The target is a bacterial transcriptional repressor.

Target sequence: MRRHTRQREAIVRLLRGTNTHPTADSIYEMVKKEIPNISKGTVYRNLKVLLETGEVSELNIRGTVSRFEAKKEIHSHFRCERCGRVFDIDEPVDQGIDRRVAEKTGFSVSHHQLEFRGLCCECRSESI

Starting minibinder: QEYYIEIDEDDEGYLYAIIEDEDGNIAYAELEKLGDNKYRIISITLFSPDGPDEFLELVREIFQ

In silico complex, binder last:
């Protein structure tokens, strides 16, 4: 029996089905709804394995607690500076940036990442 | 500093600890039992990427 693989697949499926970028504790609560007897240790161990294989990515956020997403196509993120929420942006990665930087510096550029910062719609309207 | 710690076996029988401090820093540690309620840390995974070095030191000291 491959119970271990089933539990890991549940974590990946749940992460692929959301854009909320849950914390490790939130992932545990989500998985527990499908697998009520799952131990917290099993969820955290499988999350560690998924990070190591690159199937899950850890996100930097405002605050002290990591958030997670399933590995997807490369995409941009927006971080609200007031509430700390992280949003996915559907803007495609511009490969031309890598080439221009390489031409300017002489470096061999393998990739880049973009993070936008500012106020989300909810926080912006409260500021006004 | 104060901390919460959970030491248990997961569903596959692997021994682990989850450590959380008052600031919300969280670590997951794989453990090996040495006997007599003594443990060795096999690995530490921090779920607080900007967590202070003091928290990592705390986690290591718990099992000294």
């Amino acid at each position: 029996m491959r119970r271990h693989t089933r539990q890991r697949e549940a974590i990946v499926r749940l992460l692929r089905g959301t854009n909320t970028h849950p914390t490790a504790d939130s992932i545990y609560e989500m998985v527990k709804k499908e697998i009520p007897n799952i131990s917290k240790g099993t969820v955290y161990r499988n999350l560690k394995v998924l990070l190591e294989t690159g199937e899950v990515s850890e996100l930097n956020i405002r605050g002290t607690v990591s958030r997670f997403e399933a590995k997807k196509e490369i995409h941009s993120h927006f971080r609200c500076e007031r509430c700390g929420r992280v949003f996915d942006i559907d803007e495609p990665v511009d490969q031309g940036i890598d080439r221009r930087v390489a031409e300017k510096t002489g470096f061999s550029v393998s990739h880049h990442q973009l993070e936008f910062r500012g106020l989300c719609c909810e926080c912006r309207s409260e500021s006004i | 500093q104060e901390y919460y710690i959970e030491i248990d076996e997961d569903d596959e029988g692997y021994l682990y600890a989850i450590i959380e401090d008052e600031d919300g820093n969280i670590a997951y540690a794989e453990l090996e039992k040495l006997g007599d309620n003594k443990y060795r840390i096999i690995s530490i995974t921090l779920f607080s990427p900007d967590g202070p070095d003091e928290f990592l030191e705390l986690v290591r000291e718990i099992f000294q």

All structures and effects on binding described here were predicted by computation, and none was measured in the laboratory.

## Mutant 1: Y16→T

Y16→T, in the binder's second strand, was predicted to make it bind worse than the starting design, which remained the template. The tyrosine had rested against target G41, and with threonine the binder could not be placed reliably. Glycine leaves the surface of a helix open to a flat ring, and threonine was probably too short to cover it.

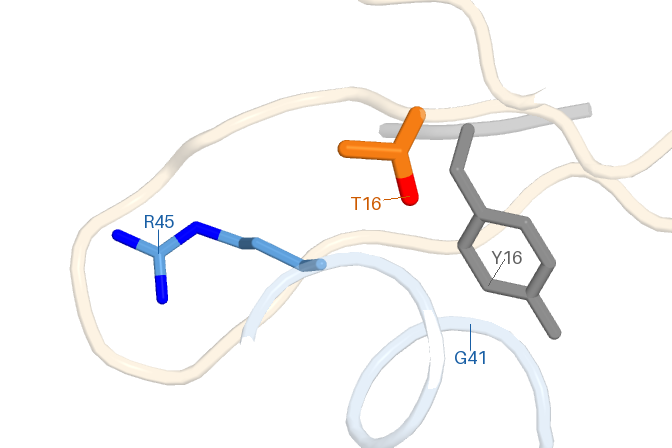
Y16→T beside target G41 and R45, with the old side chain in gray, the new one in orange and target residues in blue. Each close-up shows one of several predicted models, with close polar atoms joined by dashes; the description keeps to bonds found in a majority of the models.

## Mutant 2: D11→E, E12→D, I42→L and S48→G

Together, D11→E, E12→D, I42→L and S48→G were predicted to strengthen binding greatly, and this mutant became the template. The longer E11 kept the loop's hydrogen bonds to target T42 and the S39 backbone, and added the side chains of Q7 and S39. Binder position 12 traded a contact with target H4 for a salt bridge to R3. Where S48 had only grazed target E58 and S66, G48 hydrogen-bonded to both through its backbone, perhaps helped by glycine's flexibility. Binder position 42 made no lasting contact in either form.

Elsewhere, binder I26 met target Y44, and binder Y28 gained contact with G41 and a hydrogen bond to R45. Binder D10 left target G41 and T42, and binder E30 lost its salt bridge to K48. This mutant alone could not apportion the gain.

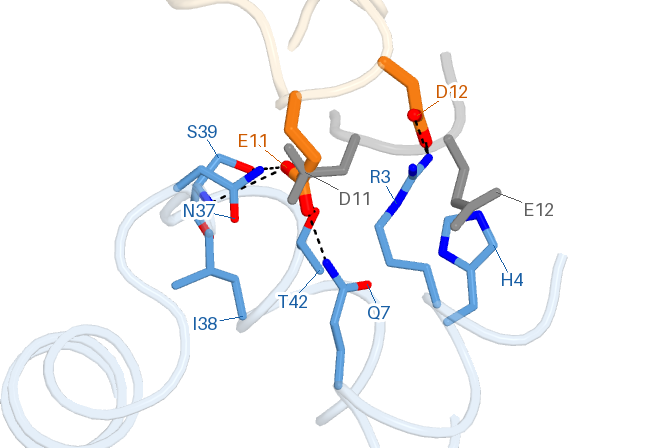
D11→E and E12→D among target R3, H4, Q7, S39 and T42.

## Mutant 3: E11→I

For E11→I, the expected binding was far weaker than the template's. Glutamate had hydrogen-bonded to target Q7, S39 and T42, whereas the mutant had no dependable docked position. An isoleucine side chain cannot accept hydrogen bonds, so it probably left this polar site unsatisfied.

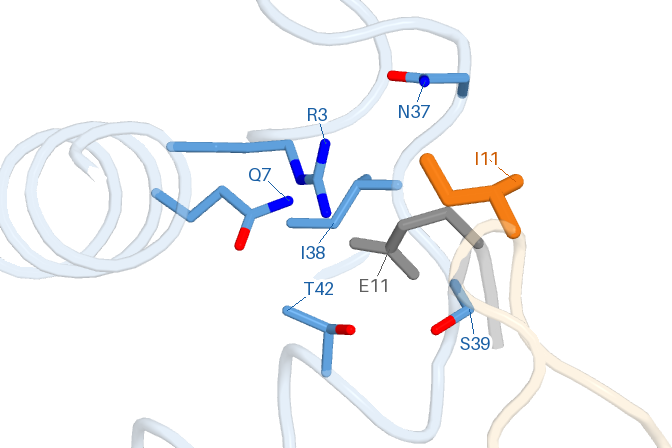
E11→I laid onto the template's pose, near target Q7, S39 and T42.

## Mutant 4: E9→D and D10→E

The computed verdict on E9→D with D10→E, both in the first strand, was much poorer binding. Binder D10 had formed a salt bridge with target R45, while E9 only brushed S39. Afterwards the binder's placement was uncertain. Since charge was conserved, side-chain length or local backbone preference probably mattered, though either replacement could have been responsible.

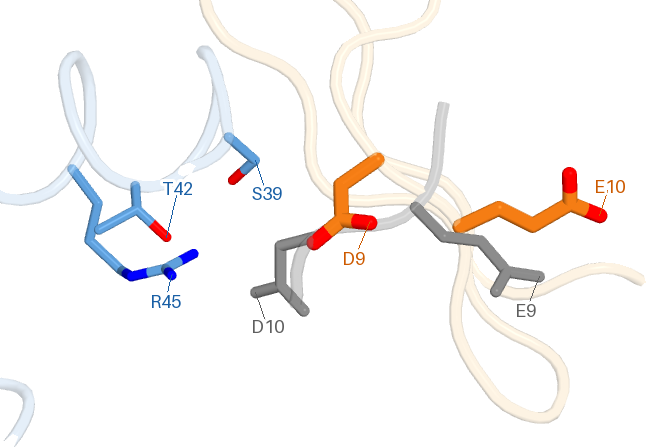
E9→D and D10→E laid onto the template's pose, with target S39, T42 and R45.

## Mutant 5: E6→T, D12→V, E20→I and Y28→Q

Modelling placed the combination of E6→T, D12→V, E20→I and Y28→Q far below the template. Binder E6 and D12 had paired with target K40 and R3, binder E20 had touched V65, and binder Y28 had lain across target G41, Y44 and R45. No convincing complex emerged for the mutant. Stripping acids and an aromatic ring from opposite a basic surface was plausibly too much at once.

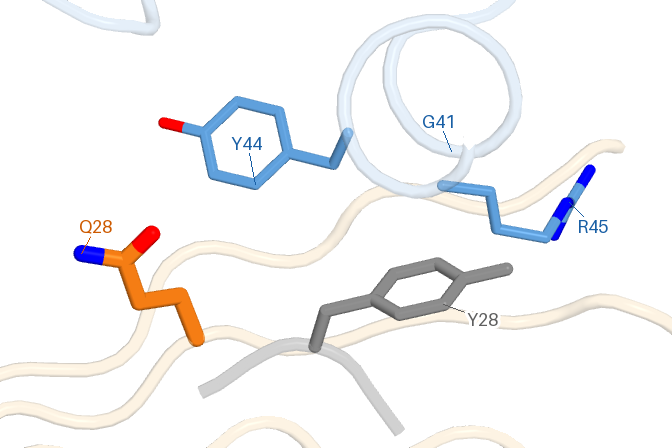
Y28→Q with target G41, Y44 and R45.

## Mutant 6: P49→A

P49→A made for a better binder in the prediction and was carried into the template. Both proline and alanine only skimmed target N60, but the neighbouring binder D50 now lay against R62. Removing the proline's backbone constraint may have let this loop settle closer to the target loop opposite.

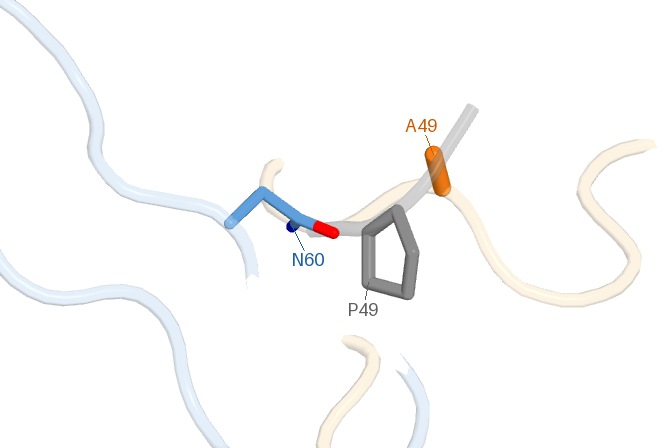
P49→A beside target N60.

## Mutant 7: E20→K and I26→T

E20→K with I26→T was predicted to strengthen binding, and both joined the template. Binder E20, in the second strand, had sat near the like charge of target D25, and lysine turned that encounter into a salt bridge. Binder T26 kept the isoleucine's contact with target Y44, and binder A49 settled against N60. The charge reversal is the likelier explanation, although it was not tried alone.

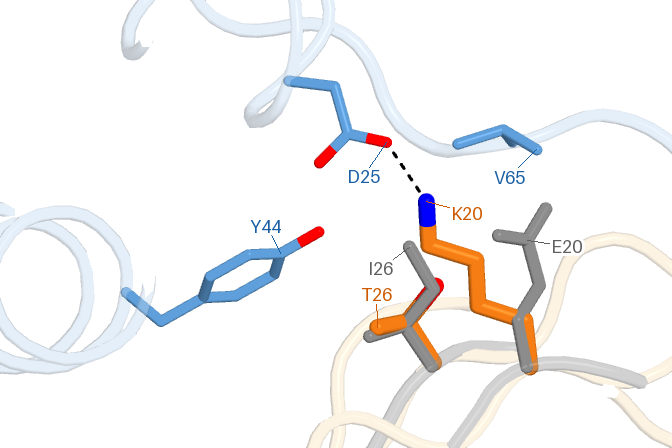
E20→K and I26→T with target D25, Y44 and V65.

## Mutant 8: G24→Y

With G24→Y, expected binding was on par with the template's, so glycine stayed. From the third strand, G24 had scarcely reached the target loop at T64, V65 and S66, while tyrosine lay along G63, T64 and V65. The added contact brought no clear benefit, possibly because losing glycine's backbone freedom offset it.

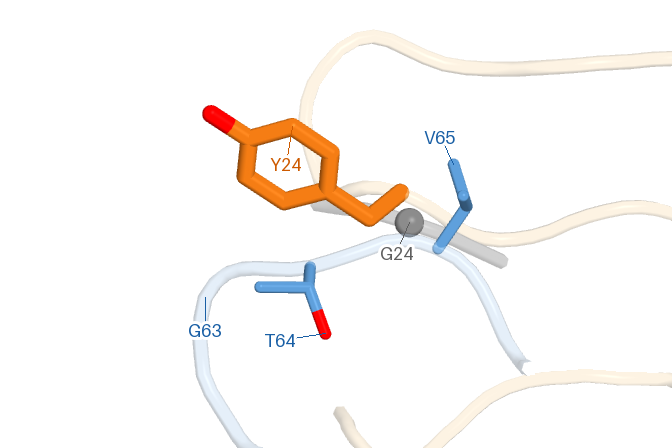
G24→Y beside target G63, T64 and V65.

## Mutant 9: G24→Y and Y28→H

For G24→Y combined with Y28→H, predicted binding held about steady, and neither was kept. Binder Y24 again covered target G63 to V65. H28 stayed against target Y44 and R45 but gave up the tyrosine's contact with G41 and its hydrogen bond to R45. Binder E30 picked up a salt bridge to that arginine, perhaps in compensation, while binder I18 and A49 parted from target K40 and N60, respectively.

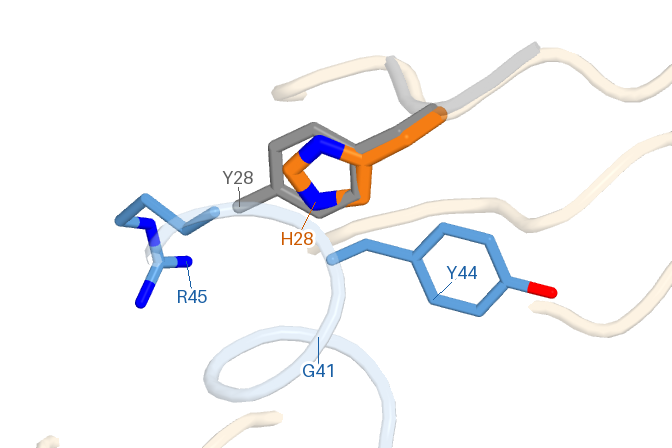
Y28→H with target G41, Y44 and R45.

## Mutant 10: E11→K and Y28→Q

The prediction put E11→K with Y28→Q far below the template. K11 lost the hydrogen bonds to target Q7, S39 and T42 and merely grazed N37, while Q28 retained only target Y44. Binder D10 shifted to S39 and T42 at the expense of its R45 salt bridge, and binder I18 left target K40. Lysine probably suited this site poorly, being positive and unable to accept hydrogen bonds at its tip, but losing the ring may also have contributed.

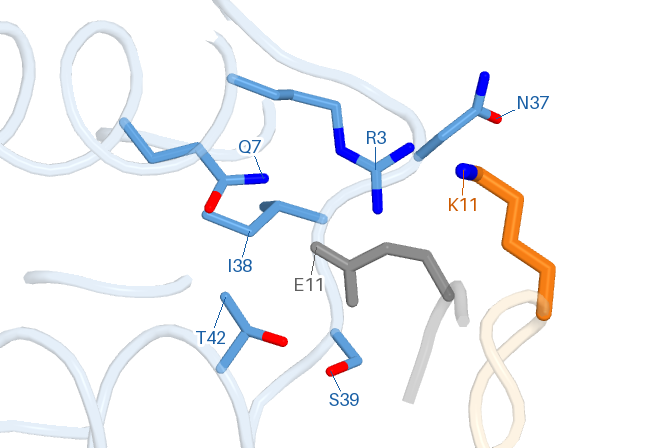
E11→K among target Q7, N37, S39 and T42.

## Mutant 11: E11→M and D50→Q

E11→M with D50→Q made the modelled binding worse. Methionine leaned on target N37 in place of the glutamate's hydrogen-bond network. Binder Q50 stayed against target R62, with a hydrogen bond replacing the salt bridge. The lost network seems the likelier cost, given the earlier isoleucine result, but the two effects were not separated.

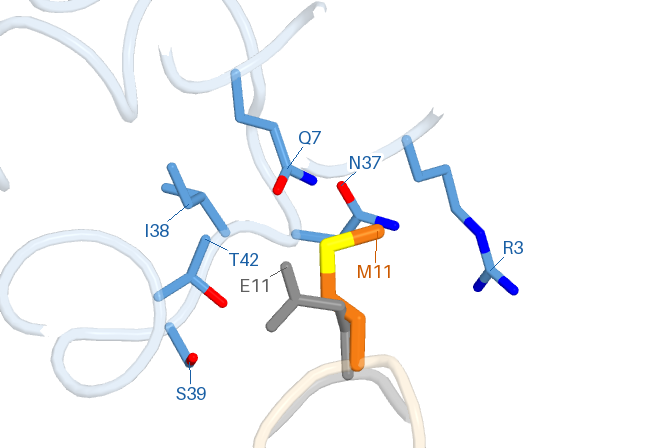
E11→M near target Q7, N37, S39 and T42.

## Mutant 12: D50→E

D50→E was predicted to leave binding essentially unchanged, and the template kept its aspartate. The longer acid still touched target R62 but no longer formed the salt bridge. That pairing between loops may therefore have contributed little, as often happens where water competes for the charges.

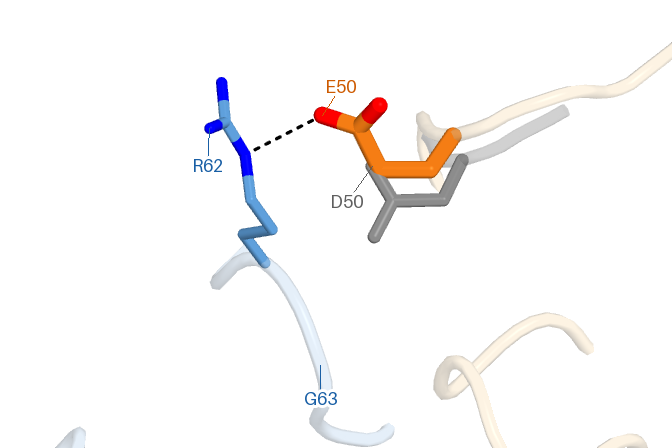
D50→E beside target R62 and G63.

## Mutant 13: E11→D

For E11→D, a return to the starting residue, expected binding was far weaker than the template's. Aspartate still hydrogen-bonded to target S39 and T42, now partly through its backbone, and touched I38, but it missed Q7. Binder Y16 lost target K40, and binder Y28 lost its hydrogen bond to R45. New contacts from binder D10, D12 and E30 to target G41, R45 and K48, respectively, did not make up the difference.

With charge unchanged, this isolated the value of glutamate's extra methylene. It probably let the carboxylate engage the site without forcing the surrounding interface to adjust.

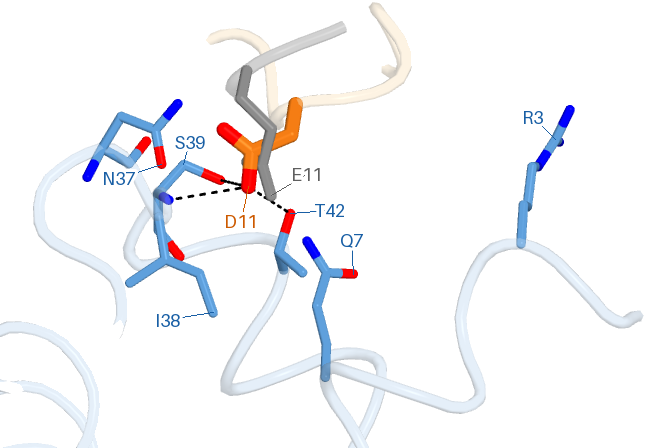
E11→D among target Q7, I38, S39 and T42.

## Mutant 14: L15→V and D50→E

The computed verdict on L15→V with D50→E was little change, and the template stood. Neither leucine nor valine at binder position 15 had a persistent target contact, and E50 again rested on target R62 without a salt bridge. The second strand apparently tolerated the smaller hydrophobic residue.

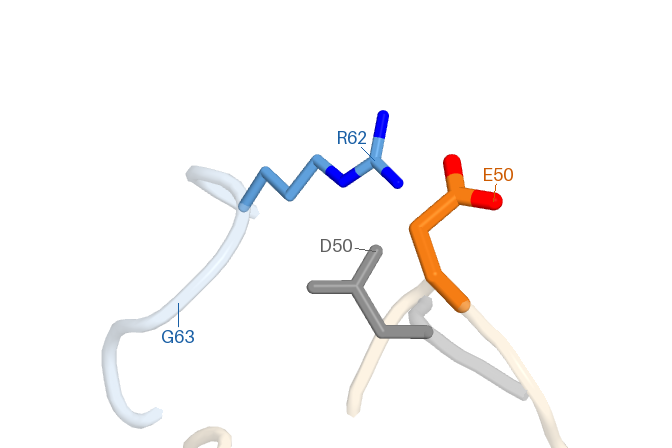
D50→E with target R62 and G63.

## Mutant 15: E11→D, D21→N, Y28→L and V59→T

Modelling ranked E11→D, D21→N, Y28→L and V59→T together below the template. This time D11 did hydrogen-bond to target Q7 as well as S39 and T42, and it formed a salt bridge with R3. Binder L28 touched target Y44 and R45 without the tyrosine's G41 contact or hydrogen bond, and binder E30 paired with R45. Binder positions 21 and 59 had no stable contacts before or after.

The contacts do not readily explain the decline. Reaching Q7 was evidently not enough for this aspartate-bearing mutant to match the template.

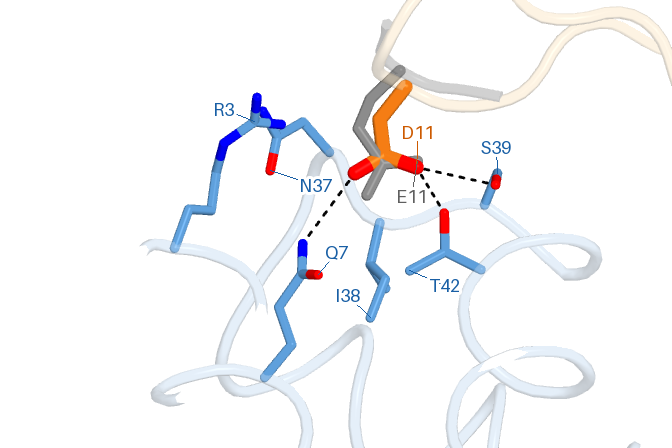
E11→D with target R3, Q7, S39 and T42.

## Mutant 16: E11→D, D23→Y, D36→E and D50→Q

E11→D, D23→Y, D36→E and D50→Q were predicted to give a poorer binder. D11 engaged target I38, S39 and T42 but not Q7, and Q50 touched target R62 without a salt bridge. Binder position 23 still only brushed target G63 and T64, and position 36 stayed out of the interface.

As in mutant 13, binder D12 paired with target R45, while binder Y16 lost K40 and Y28 lost its hydrogen bond. Binder A49 also left target N60. The resemblance points to E11→D, though the contacts do not show why the penalty was smaller here.

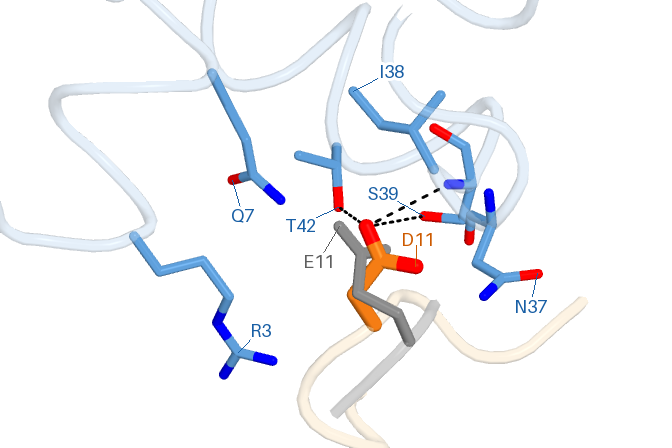
E11→D near target Q7, I38, S39 and T42.

## Mutant 17: P52→K

For P52→K, expected binding was about equal to the template's, and proline was retained. This position in the binder's helix made no sustained target contact with either residue, so the added charge presumably had nothing to pair with across the interface.

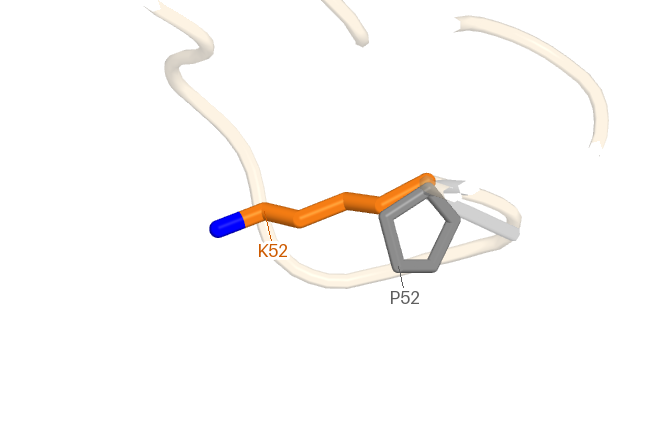
P52→K, with no target residue near enough to be drawn.

## Mutant 18: Y28→H

The prediction placed Y28→H alone roughly level with the template, which was kept. Histidine held on to target Y44 and R45, without the G41 contact or the hydrogen bond. Binder E30 again paired with R45, binder Y16 gained target S39, and binder I18 lost K40. The tyrosine hydroxyl thus seemed dispensable when a ring remained and the arginine found another partner.

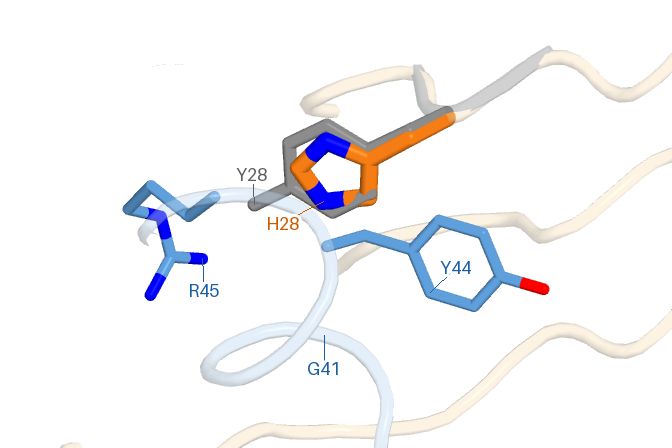
Y28→H beside target G41, Y44 and R45.

## The final design and what the target wants

The best design was mutant 7, predicted to bind far better than the start. It carried D11→E, E12→D, E20→K, I26→T, I42→L, S48→G and P49→A.

Final sequence: QEYYIEIDEDEDGYLYAIIKDEDGNTAYAELEKLGDNKYRILSITLFGADGPDEFLELVREIFQ

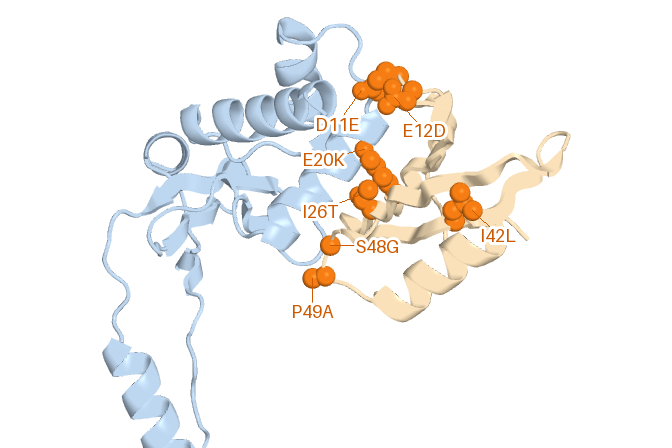
The whole final complex, with the target in pale blue, the binder in pale orange and side chains that differ from the start as orange spheres.

The predictions most clearly favor glutamate at binder position 11, hydrogen-bonded to target Q7, S39 and T42. Around it, the confidently modelled final interface matched charges: binder E6, D10 and D12 faced target K40, R45 and R3, and binder K20 faced D25. Opposite target R62, either acid served at position 50.

They also favor aromatic and hydrophobic cover for the target helix from K40 to L51, supplied by binder Y16, I18, Y28 and F47 and flanked by T26 and T45. Histidine was an acceptable ring at 28, while I18, T45 and F47 were never varied. In the loop after F47, the favored residues were small: glycine at 48, its backbone bonded to target E58 and S66, and alanine in preference to proline at 49.

The predictions argue against a shorter, hydrophobic or positive side chain at binder position 11, threonine in place of the ring at 16, and exchanging the acids at 9 and 10. A bulky ring at 24 or a lysine at 52 offered no predicted gain.